The site on this target, an acyl dehydratase from Acetobacteraceae, posed a mixed chemical problem. An exposed strand offered backbone groups to any partner strand laid beside it, but its side chains alternated between greasy and charged. Next to it lay a helical surface with a tryptophan, a methionine and a leucine, and beyond that a loop carrying acids. A binder had to satisfy all three at once. Every gain or loss in binding below was computed, as were the structures; none was measured.

Target sequence: MMRDDALPEVSLLVDRAAILAYAAITDDFNPLHVDEAFAAGTPYGRPIAHGMLSLNLVWQSLRRAFGDAVPIALEVRFVRPVLQDTRVTAGGRRRAGDDGYEVWVRDAEGQDVIRGLAWPGVGGGRDA

Starting binder, 82 residues: QDFDARDRRGAALRLRVRIELDLDPEEAIEYARRVERNWRRTYRAKDLEAPSFDSRISAERRERDGREVTVVTLEMTFFKPR

A model of the two together, with the target as the first chain:
């Protein structure tokens, strides 16, 4: 069996085209995400990605690991924004002591953007 | 209970998102509705059938480092199609 402790990694360069494509999918054109002049006046200095763009990468990692038929419970926190032109990578690993997985999205410097927990196969389980 | 096994069809995905916001509770709830809409549209854009789902949004005030913040929790449960 090829099962190991690590989830498949999913990476994305979050460039302007990626942000604009996600804005179109979600109909969320908040200027913080799409307006470079507006973003220049914020503490970030550049547009930031929608938080859910990063969460989608976690979902892709989980689907690659477990397929579409396995139900998953997922709990996440957004801990850091993603600046435009940042590469981020979703991943995860099995937790010691239960059937759950630690999941994350990290930037190129290894800093967490998302922290979370996932429980594949849980239709009515408990919180961690 | 955060995960309830009483669902007759079984959950395909149960998502809980917690966000701390420097907003009043009404504004935080509206922000969470935007997050919900974004996730629903993202889920559909994967060319998946739109399963039925339930959602709940709650906001609570917490004291953090001498300041009040609002913690909004969005829970979405997606069920398999019938």
């Amino acid at each position: 069996m090829m099962r190991d402790d690590a989830l498949p990694e999913v990476s994305l360069l979050v460039d302007r085209a990626a942000i604009l494509a996600y804005a179109a999918i979600t109909d969320d054109f908040n200027p913080l995400h799409v307006d470079e002049a507006f973003a220049a006046g914020t503490p970030y200095g550049r547009p930031i990605a929608h938080g859910m763009l990063s969460l989608n990468l976690v979902w892709q990692s989980l689907r690659r690991a477990f397929g579409d038929a396995v139900p998953i419970a997922l709990e996440v926190r957004f801990v850091r924004p993603v600046l435009q032109d940042t590469r981020v990578t979703a991943g995860g690993r099995r937790r010691a002591g239960d059937d759950g997985y630690e999941v994350w999205v990290r930037d190129a410097e290894g800093q967490d953007v998302i922290r979370g927990l996932a429980w594949p196969g849980v239709g009515g389980g408990r919180d961690a | 209970q955060d995960f309830d096994a009483r669902d007759r069809r079984g959950a395909a995905l149960r998502l809980r998102v917690r966000i701390e916001l420097d907003l009043d509770p009404e504004e935080a709830i509206e922000y969470a509705r935007r997050v919900e809409r974004n996730w629903r549209r993202t889920y559909r854009a994967k060319d998946l059938e739109a399963p039925s789902f339930d959602s709940r949004i709650s906001a609570e005030r917490r004291e953090r480092d001498g300041r009040e913040v609002t913690v909004v929790t969005l829970e979405m449960t997606f069920f398999k199609p019938r």

In the starting model, the binder's first strand (A12 to I19) paired with target strand I72 to F78 through backbone H-bonds. The binder's L13 sat on the target's W59, its L15 on L55 and L74, and its R16 formed a salt bridge with E75. From the binder's first helix, R34 and N38 met the target's D28, R41 met T26 and D27, and T42 met Y22.

The first candidate carried L13Y, on the binder's first strand. The interaction between the target and the L13Y variant was predicted to suffer. L13 had rested against the target's W59; Y13 could not be placed reliably. Tyrosine is bulkier than leucine and carries a polar hydroxyl, which may have suited this greasy contact poorly. The start remained the current lead.

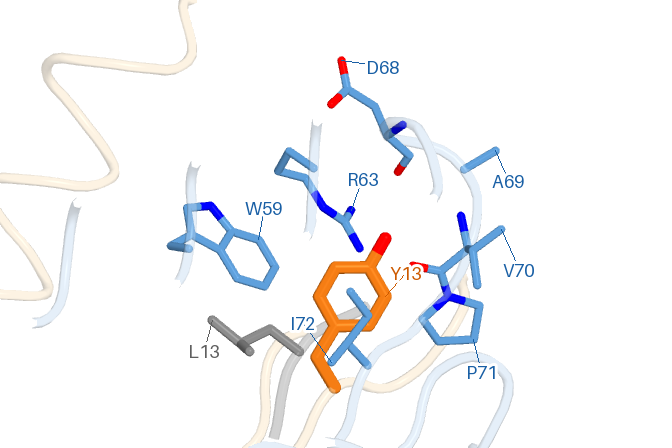
The L13Y change modelled on the earlier pose, with the old side chain in gray, the new one in orange and target residues, including W59 and I72, in blue. These views use one predicted model apiece and draw its polar contacts as dashes; a bond that most other predictions lack is treated as absent in the text.

Next, the binder was altered by R14A and R16Y, two changes on the same strand. Its grip on the target was thereby loosened, according to the prediction. R14 had lain over the target's A73, and R16 had paired with E75, while both residues' backbones bonded to the target strand. Neither replacement had a trustworthy position. Tyrosine has no charge to offer E75, a likely part of the loss, though the two changes were not separated. Neither was kept.

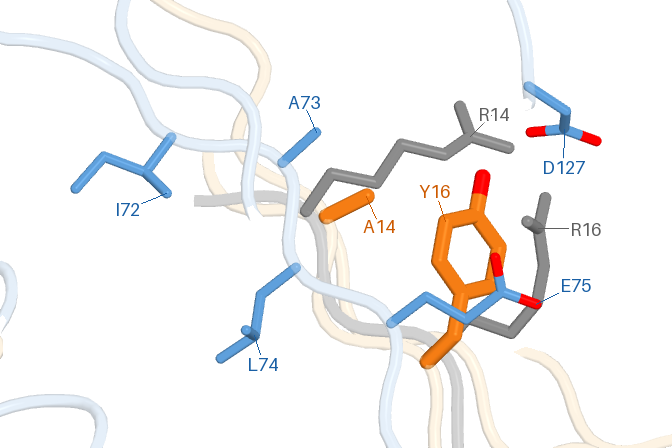
R14A and R16Y modelled on the earlier pose, beside the target's I72, A73, L74, E75 and D127.

Mutant: A11G, L13M, T42D; predicted classification: affinity-reducing. In the current lead, A11 made only slight contact with the target's P71, L13 covered W59, and the helix residue T42 H-bonded to Y22. None of the new contacts could be modelled with confidence. T42D put a negative charge where a small neutral hydroxyl had served, which may have hurt, but the blame could not be divided among the three. The lead stayed unchanged.

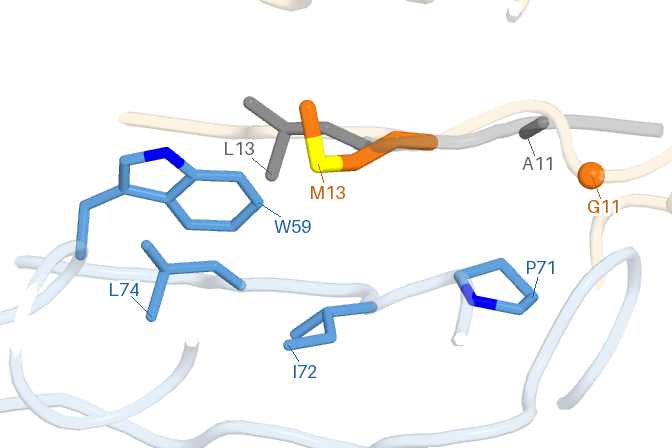
L13M and A11G modelled on the earlier pose, with the target's W59, P71, I72 and L74.

Variant R16E, a single change in mid-strand, behaved as a compromised binder in the prediction. R16 had held the target's E75 by a salt bridge, and the new side chain found no dependable placement. The likely reason is plain: glutamate brings a negative charge towards another negative charge. R16 was retained.

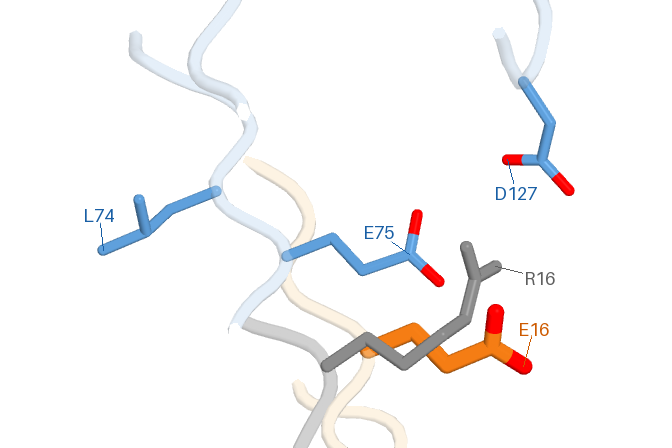
R16E modelled on the earlier pose, with the target's L74, E75 and D127.

The binder with I19Q and R37Y was predicted to match the current lead. Q19, at the end of the strand, still lay against the target's F78, as I19 had, and Y37 on the helix touched T26 as lightly as R37 had. Nearby, the binder's R41 moved its H-bond from the backbone of T26 to that of I25 and lost its salt bridge with D27. Nothing here showed whether the two changes were both idle or cancelled each other. Neither was carried forward.

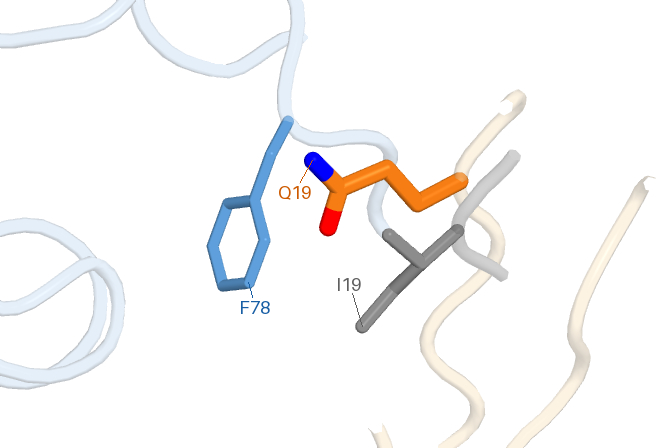
I19Q in the candidate that also carried R37Y, shown against the target's F78.

I19Q was then tried alone. Of the two, the current lead and the I19Q variant, the better predicted binder of the target was the variant. Q19 kept the contact with F78, and the neighbouring R18 gained a backbone H-bond to F78. Glutamine's polarity may suit the end of the strand better than isoleucine's, though the contacts hardly prove it. Set beside the previous candidate, this suggested that R37Y had cancelled the benefit. I19Q joined the lead.

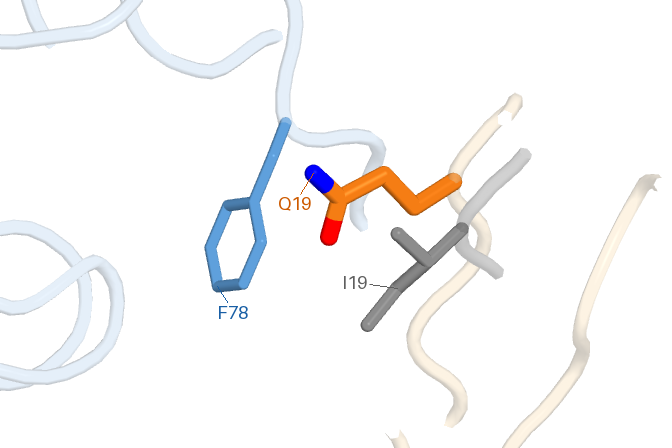
I19Q as a single change, shown against the target's F78.

A11D, R14E and R37Y came next, together. The interaction between the target and this variant was predicted to suffer badly. In the new lead, R14 lay against the target's A73, G123 and G124, A11 brushed P71 and G123, and R37 had no lasting contact. All three new side chains lacked a credible pose. R14E reversed a charge in the middle of the interface, a plausible source of trouble, but the candidate did not isolate it. The lead stood.

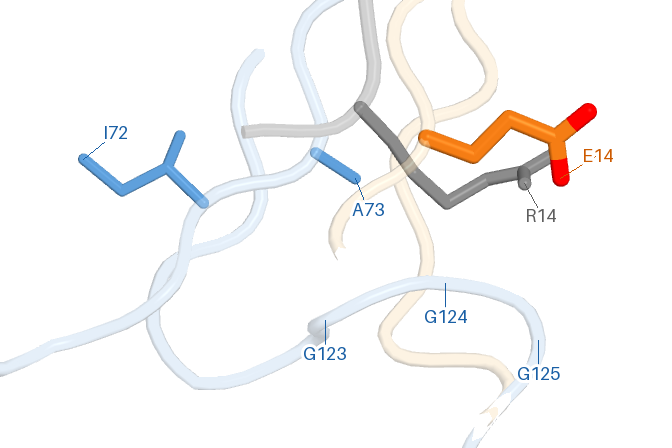
R14E modelled on the earlier pose, with the target's I72, A73, G123, G124 and G125.

The binder was altered by L15V and R41Y. Its grip on the target was thereby greatly loosened, by prediction. L15 had filled the space against the target's L55 and L74; R41 had H-bonded to the backbone of T26 and paired with D27. Neither new residue settled convincingly. Tyrosine cannot replace arginine's charge opposite D27, and valine is smaller than leucine, so either change could have contributed. Both were dropped.

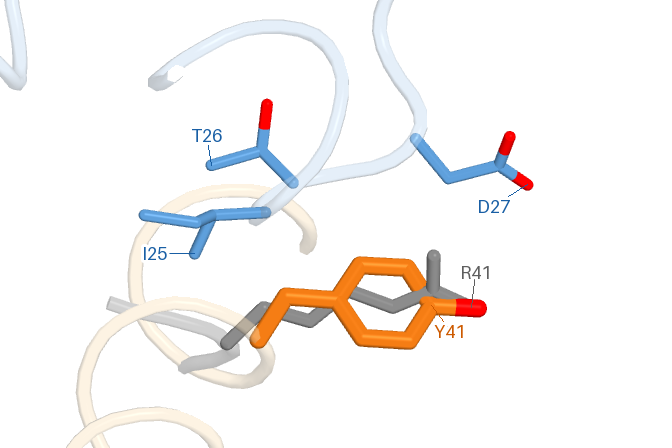
R41Y beside the target's I25, T26 and D27.

Mutant: G10Q, L15F; predicted classification: strongly affinity-reducing. G10, in the loop before the strand, had made no steady contact with the target, whereas L15 again faced L55 and L74. The model gave no dependable position for either replacement. Phenylalanine may be too large for leucine's place, although G10Q could also have done harm. The lead kept G10 and L15.

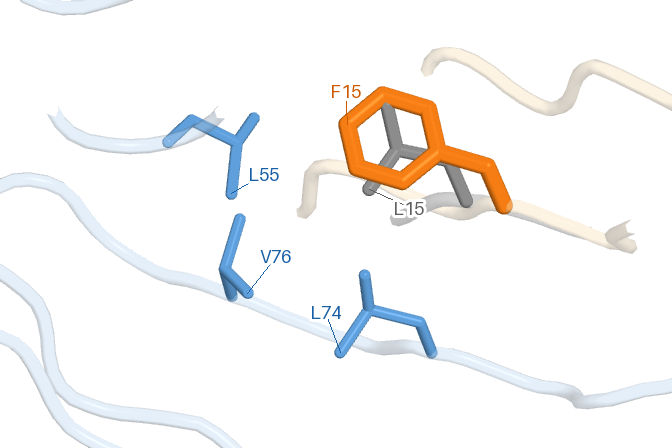
L15F beside the target's L55, L74 and V76.

Variant Q19S, R34E, K80E behaved as a badly compromised binder in the prediction. Q19 had touched the target's F78, R34 had formed a salt bridge with D28, and K80, in a distant loop, had lightly met D68 and A69. The new contacts could not be resolved. R34E set acid against acid at D28, probably a serious fault, but its share remained unmeasured beside the other two. None was adopted.

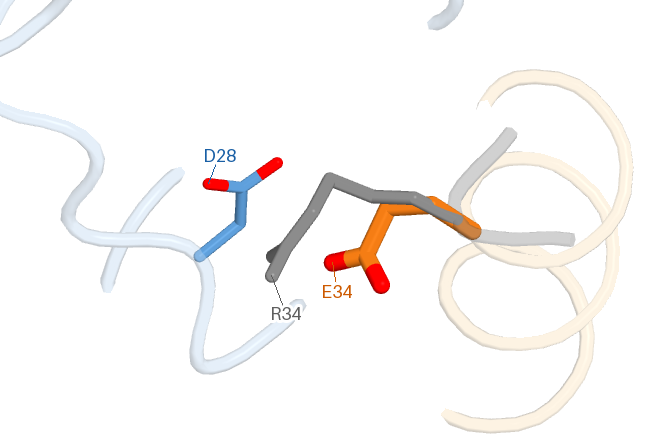
R34E beside the target's D28.

The binder with R14K was predicted to outbind the current lead by a wide margin. K14 kept the strand's backbone H-bonds to the target's I72 and L74 and its contact with A73, but gave up R14's contacts with G123 and G124 as the pose shifted. Lysine preserves the positive charge with a slimmer end group, which may have eased the fit; the contacts alone do not explain so large a gain. K14 entered the lead.

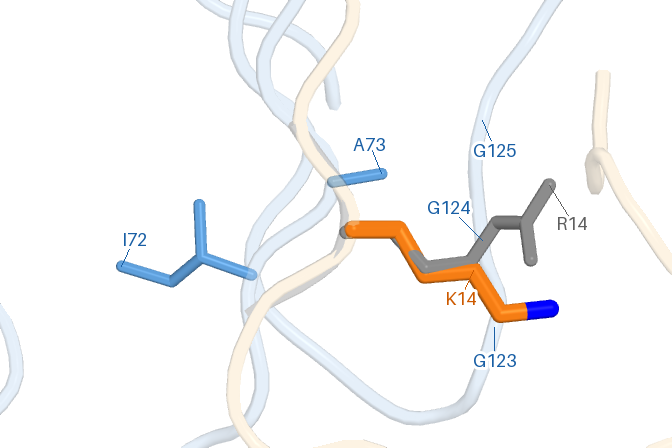
R14K beside the target's I72, A73, G123, G124 and G125.

R16N followed. Of the two, the current lead and the R16N variant, the better predicted binder of the target was the current lead, by a large margin. N16 kept the backbone H-bonds to L74 and V76 and still touched E75, but the salt bridge was gone. The pose shifted, and the binder's N38, T42 and Y43 lost contacts with M52, N56 and W59 respectively. Asparagine has no charge to answer E75, the likeliest reason. R16 stayed.

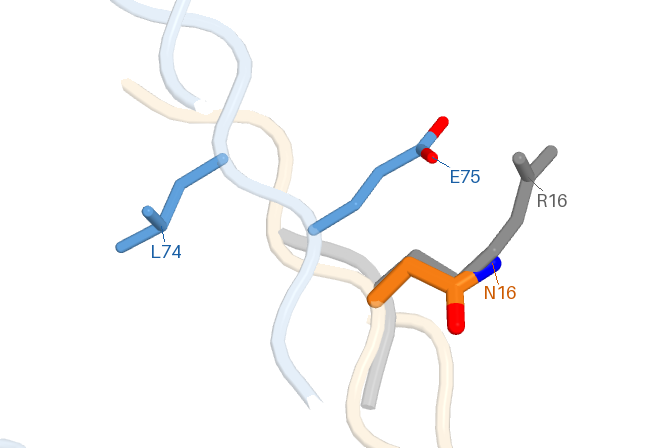
R16N beside the target's L74 and E75.

Next came L13T, R18L and Y43R. The interaction between the target and this variant was predicted to suffer. T13 still touched W59 and H-bonded to the backbone of I72, while L18 gained contact with E75 and R77 and kept its backbone H-bonds. R43 also stayed on W59, but near the target's R63, where like charges may have repelled. The binder's A12 lost its backbone H-bond to I72. No single change could be blamed, and the lead was unaltered.

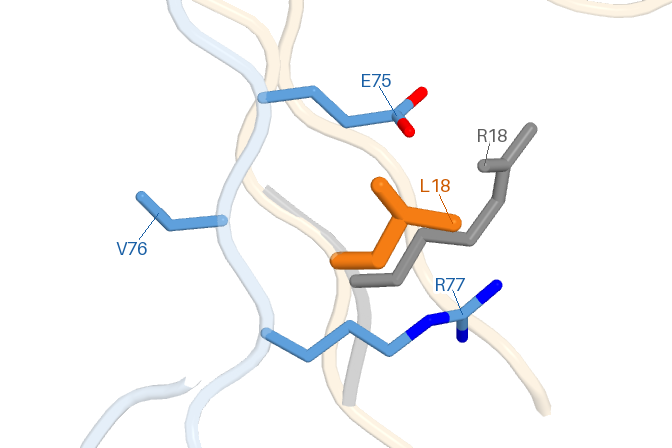
R18L beside the target's E75, V76 and R77.

The binder was altered by D47E and K80R, both in loops. Its grip on the target was thereby tightened, by prediction. E47, like D47, had no steady contact; R80 touched A69 slightly where K80 had held nothing firmly. Both changes preserved charge, and R34 even lost an H-bond to the target's H33, so the contacts do not account for the gain. Both changes were carried forward.

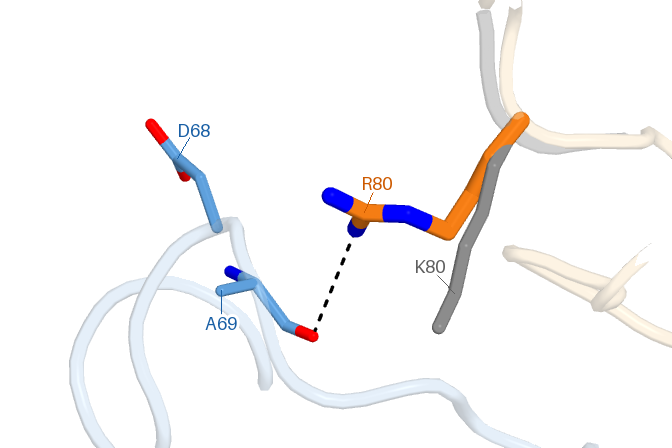
K80R beside the target's D68 and A69.

Mutant: N38Q; predicted classification: strongly affinity-reducing. Q38, on the helix, kept the H-bond to D28 and the contacts with T26 and M52, but no longer lay closely against D28, and neither did its neighbour R34. Glutamine is longer than asparagine by one carbon, and that extra length may have disturbed a close fit. N38 was retained.

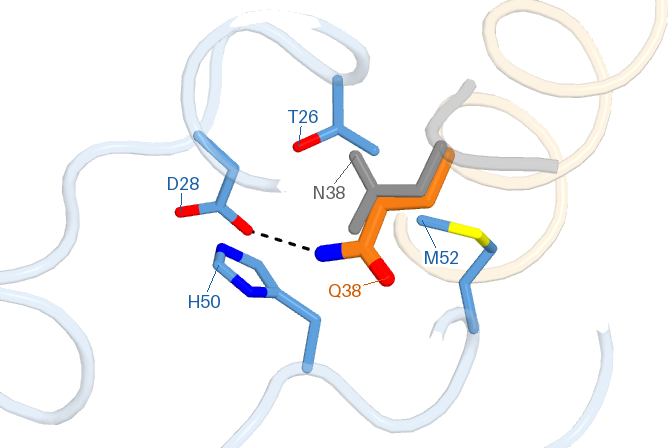
N38Q beside the target's T26, D28, H50 and M52.

Variant D4F, V35A, K46Q behaved as an improved binder in the prediction. F4, in the leading loop, covered the target's A73, L74 and E75, where D4 had touched nothing steadily. A35 only grazed M52, which V35 had met more fully, while Q46 gained an H-bond to N56. The binder's L13 also reached I72, though K14 lost A73. F4's large nonpolar surface probably helped, but the three changes were never separated. All three were kept.

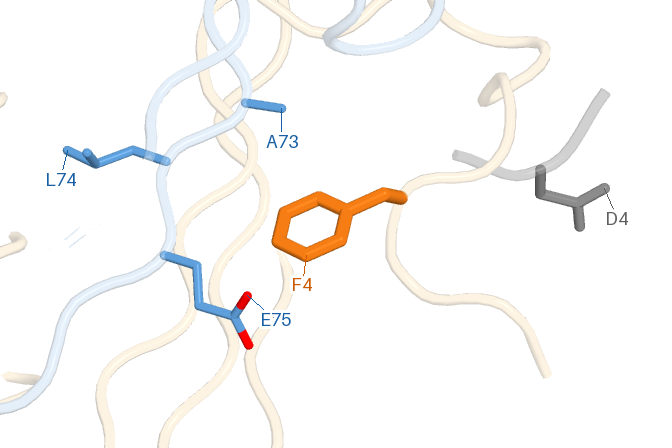
D4F, with the old binder laid onto the new pose, beside the target's A73, L74 and E75.

That candidate was the overall best, predicted to bind far better than the start. It carried D4F, R14K, I19Q, V35A, K46Q, D47E and K80R.

Final binder: QDFFARDRRGAALKLRVRQELDLDPEEAIEYARRAERNWRRTYRAQELEAPSFDSRISAERRERDGREVTVVTLEMTFFRPR

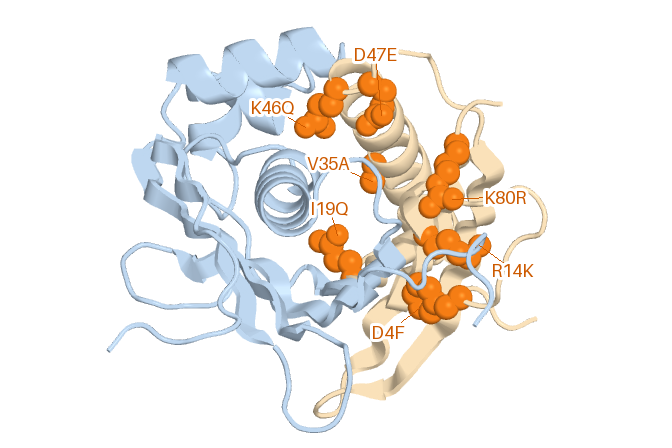
The whole final complex, target in pale blue and binder in pale orange, with the side chains that differ from the start as orange spheres.

What this target wants, as far as the predictions show, is a binder strand paired along I72 to F78 with the right side chains on it. Position 16 is the clearest case: they favor arginine opposite E75, since glutamate and asparagine each lost alone, and tyrosine lost in a pair. Position 14 favors lysine over arginine; alanine and glutamate appeared only in losing combinations. Position 13 favors leucine against W59: tyrosine failed alone, methionine and threonine only in company. Leucine also looks best at 15, though valine and phenylalanine were never tested singly. Glutamine served better than isoleucine at 19.

On the helix, N38 should stay, as even glutamine cost much. Positive residues at 34 and 41 suit the acidic D28 and D27 nearby, and threonine at 42 suits Y22, but their replacements were all tested in mixtures. F4 and Q46 offer promising added contacts, with their separate worth unknown. The predictions advise against placing acids opposite E75 or D28, and against assuming that a preserved contact means preserved binding.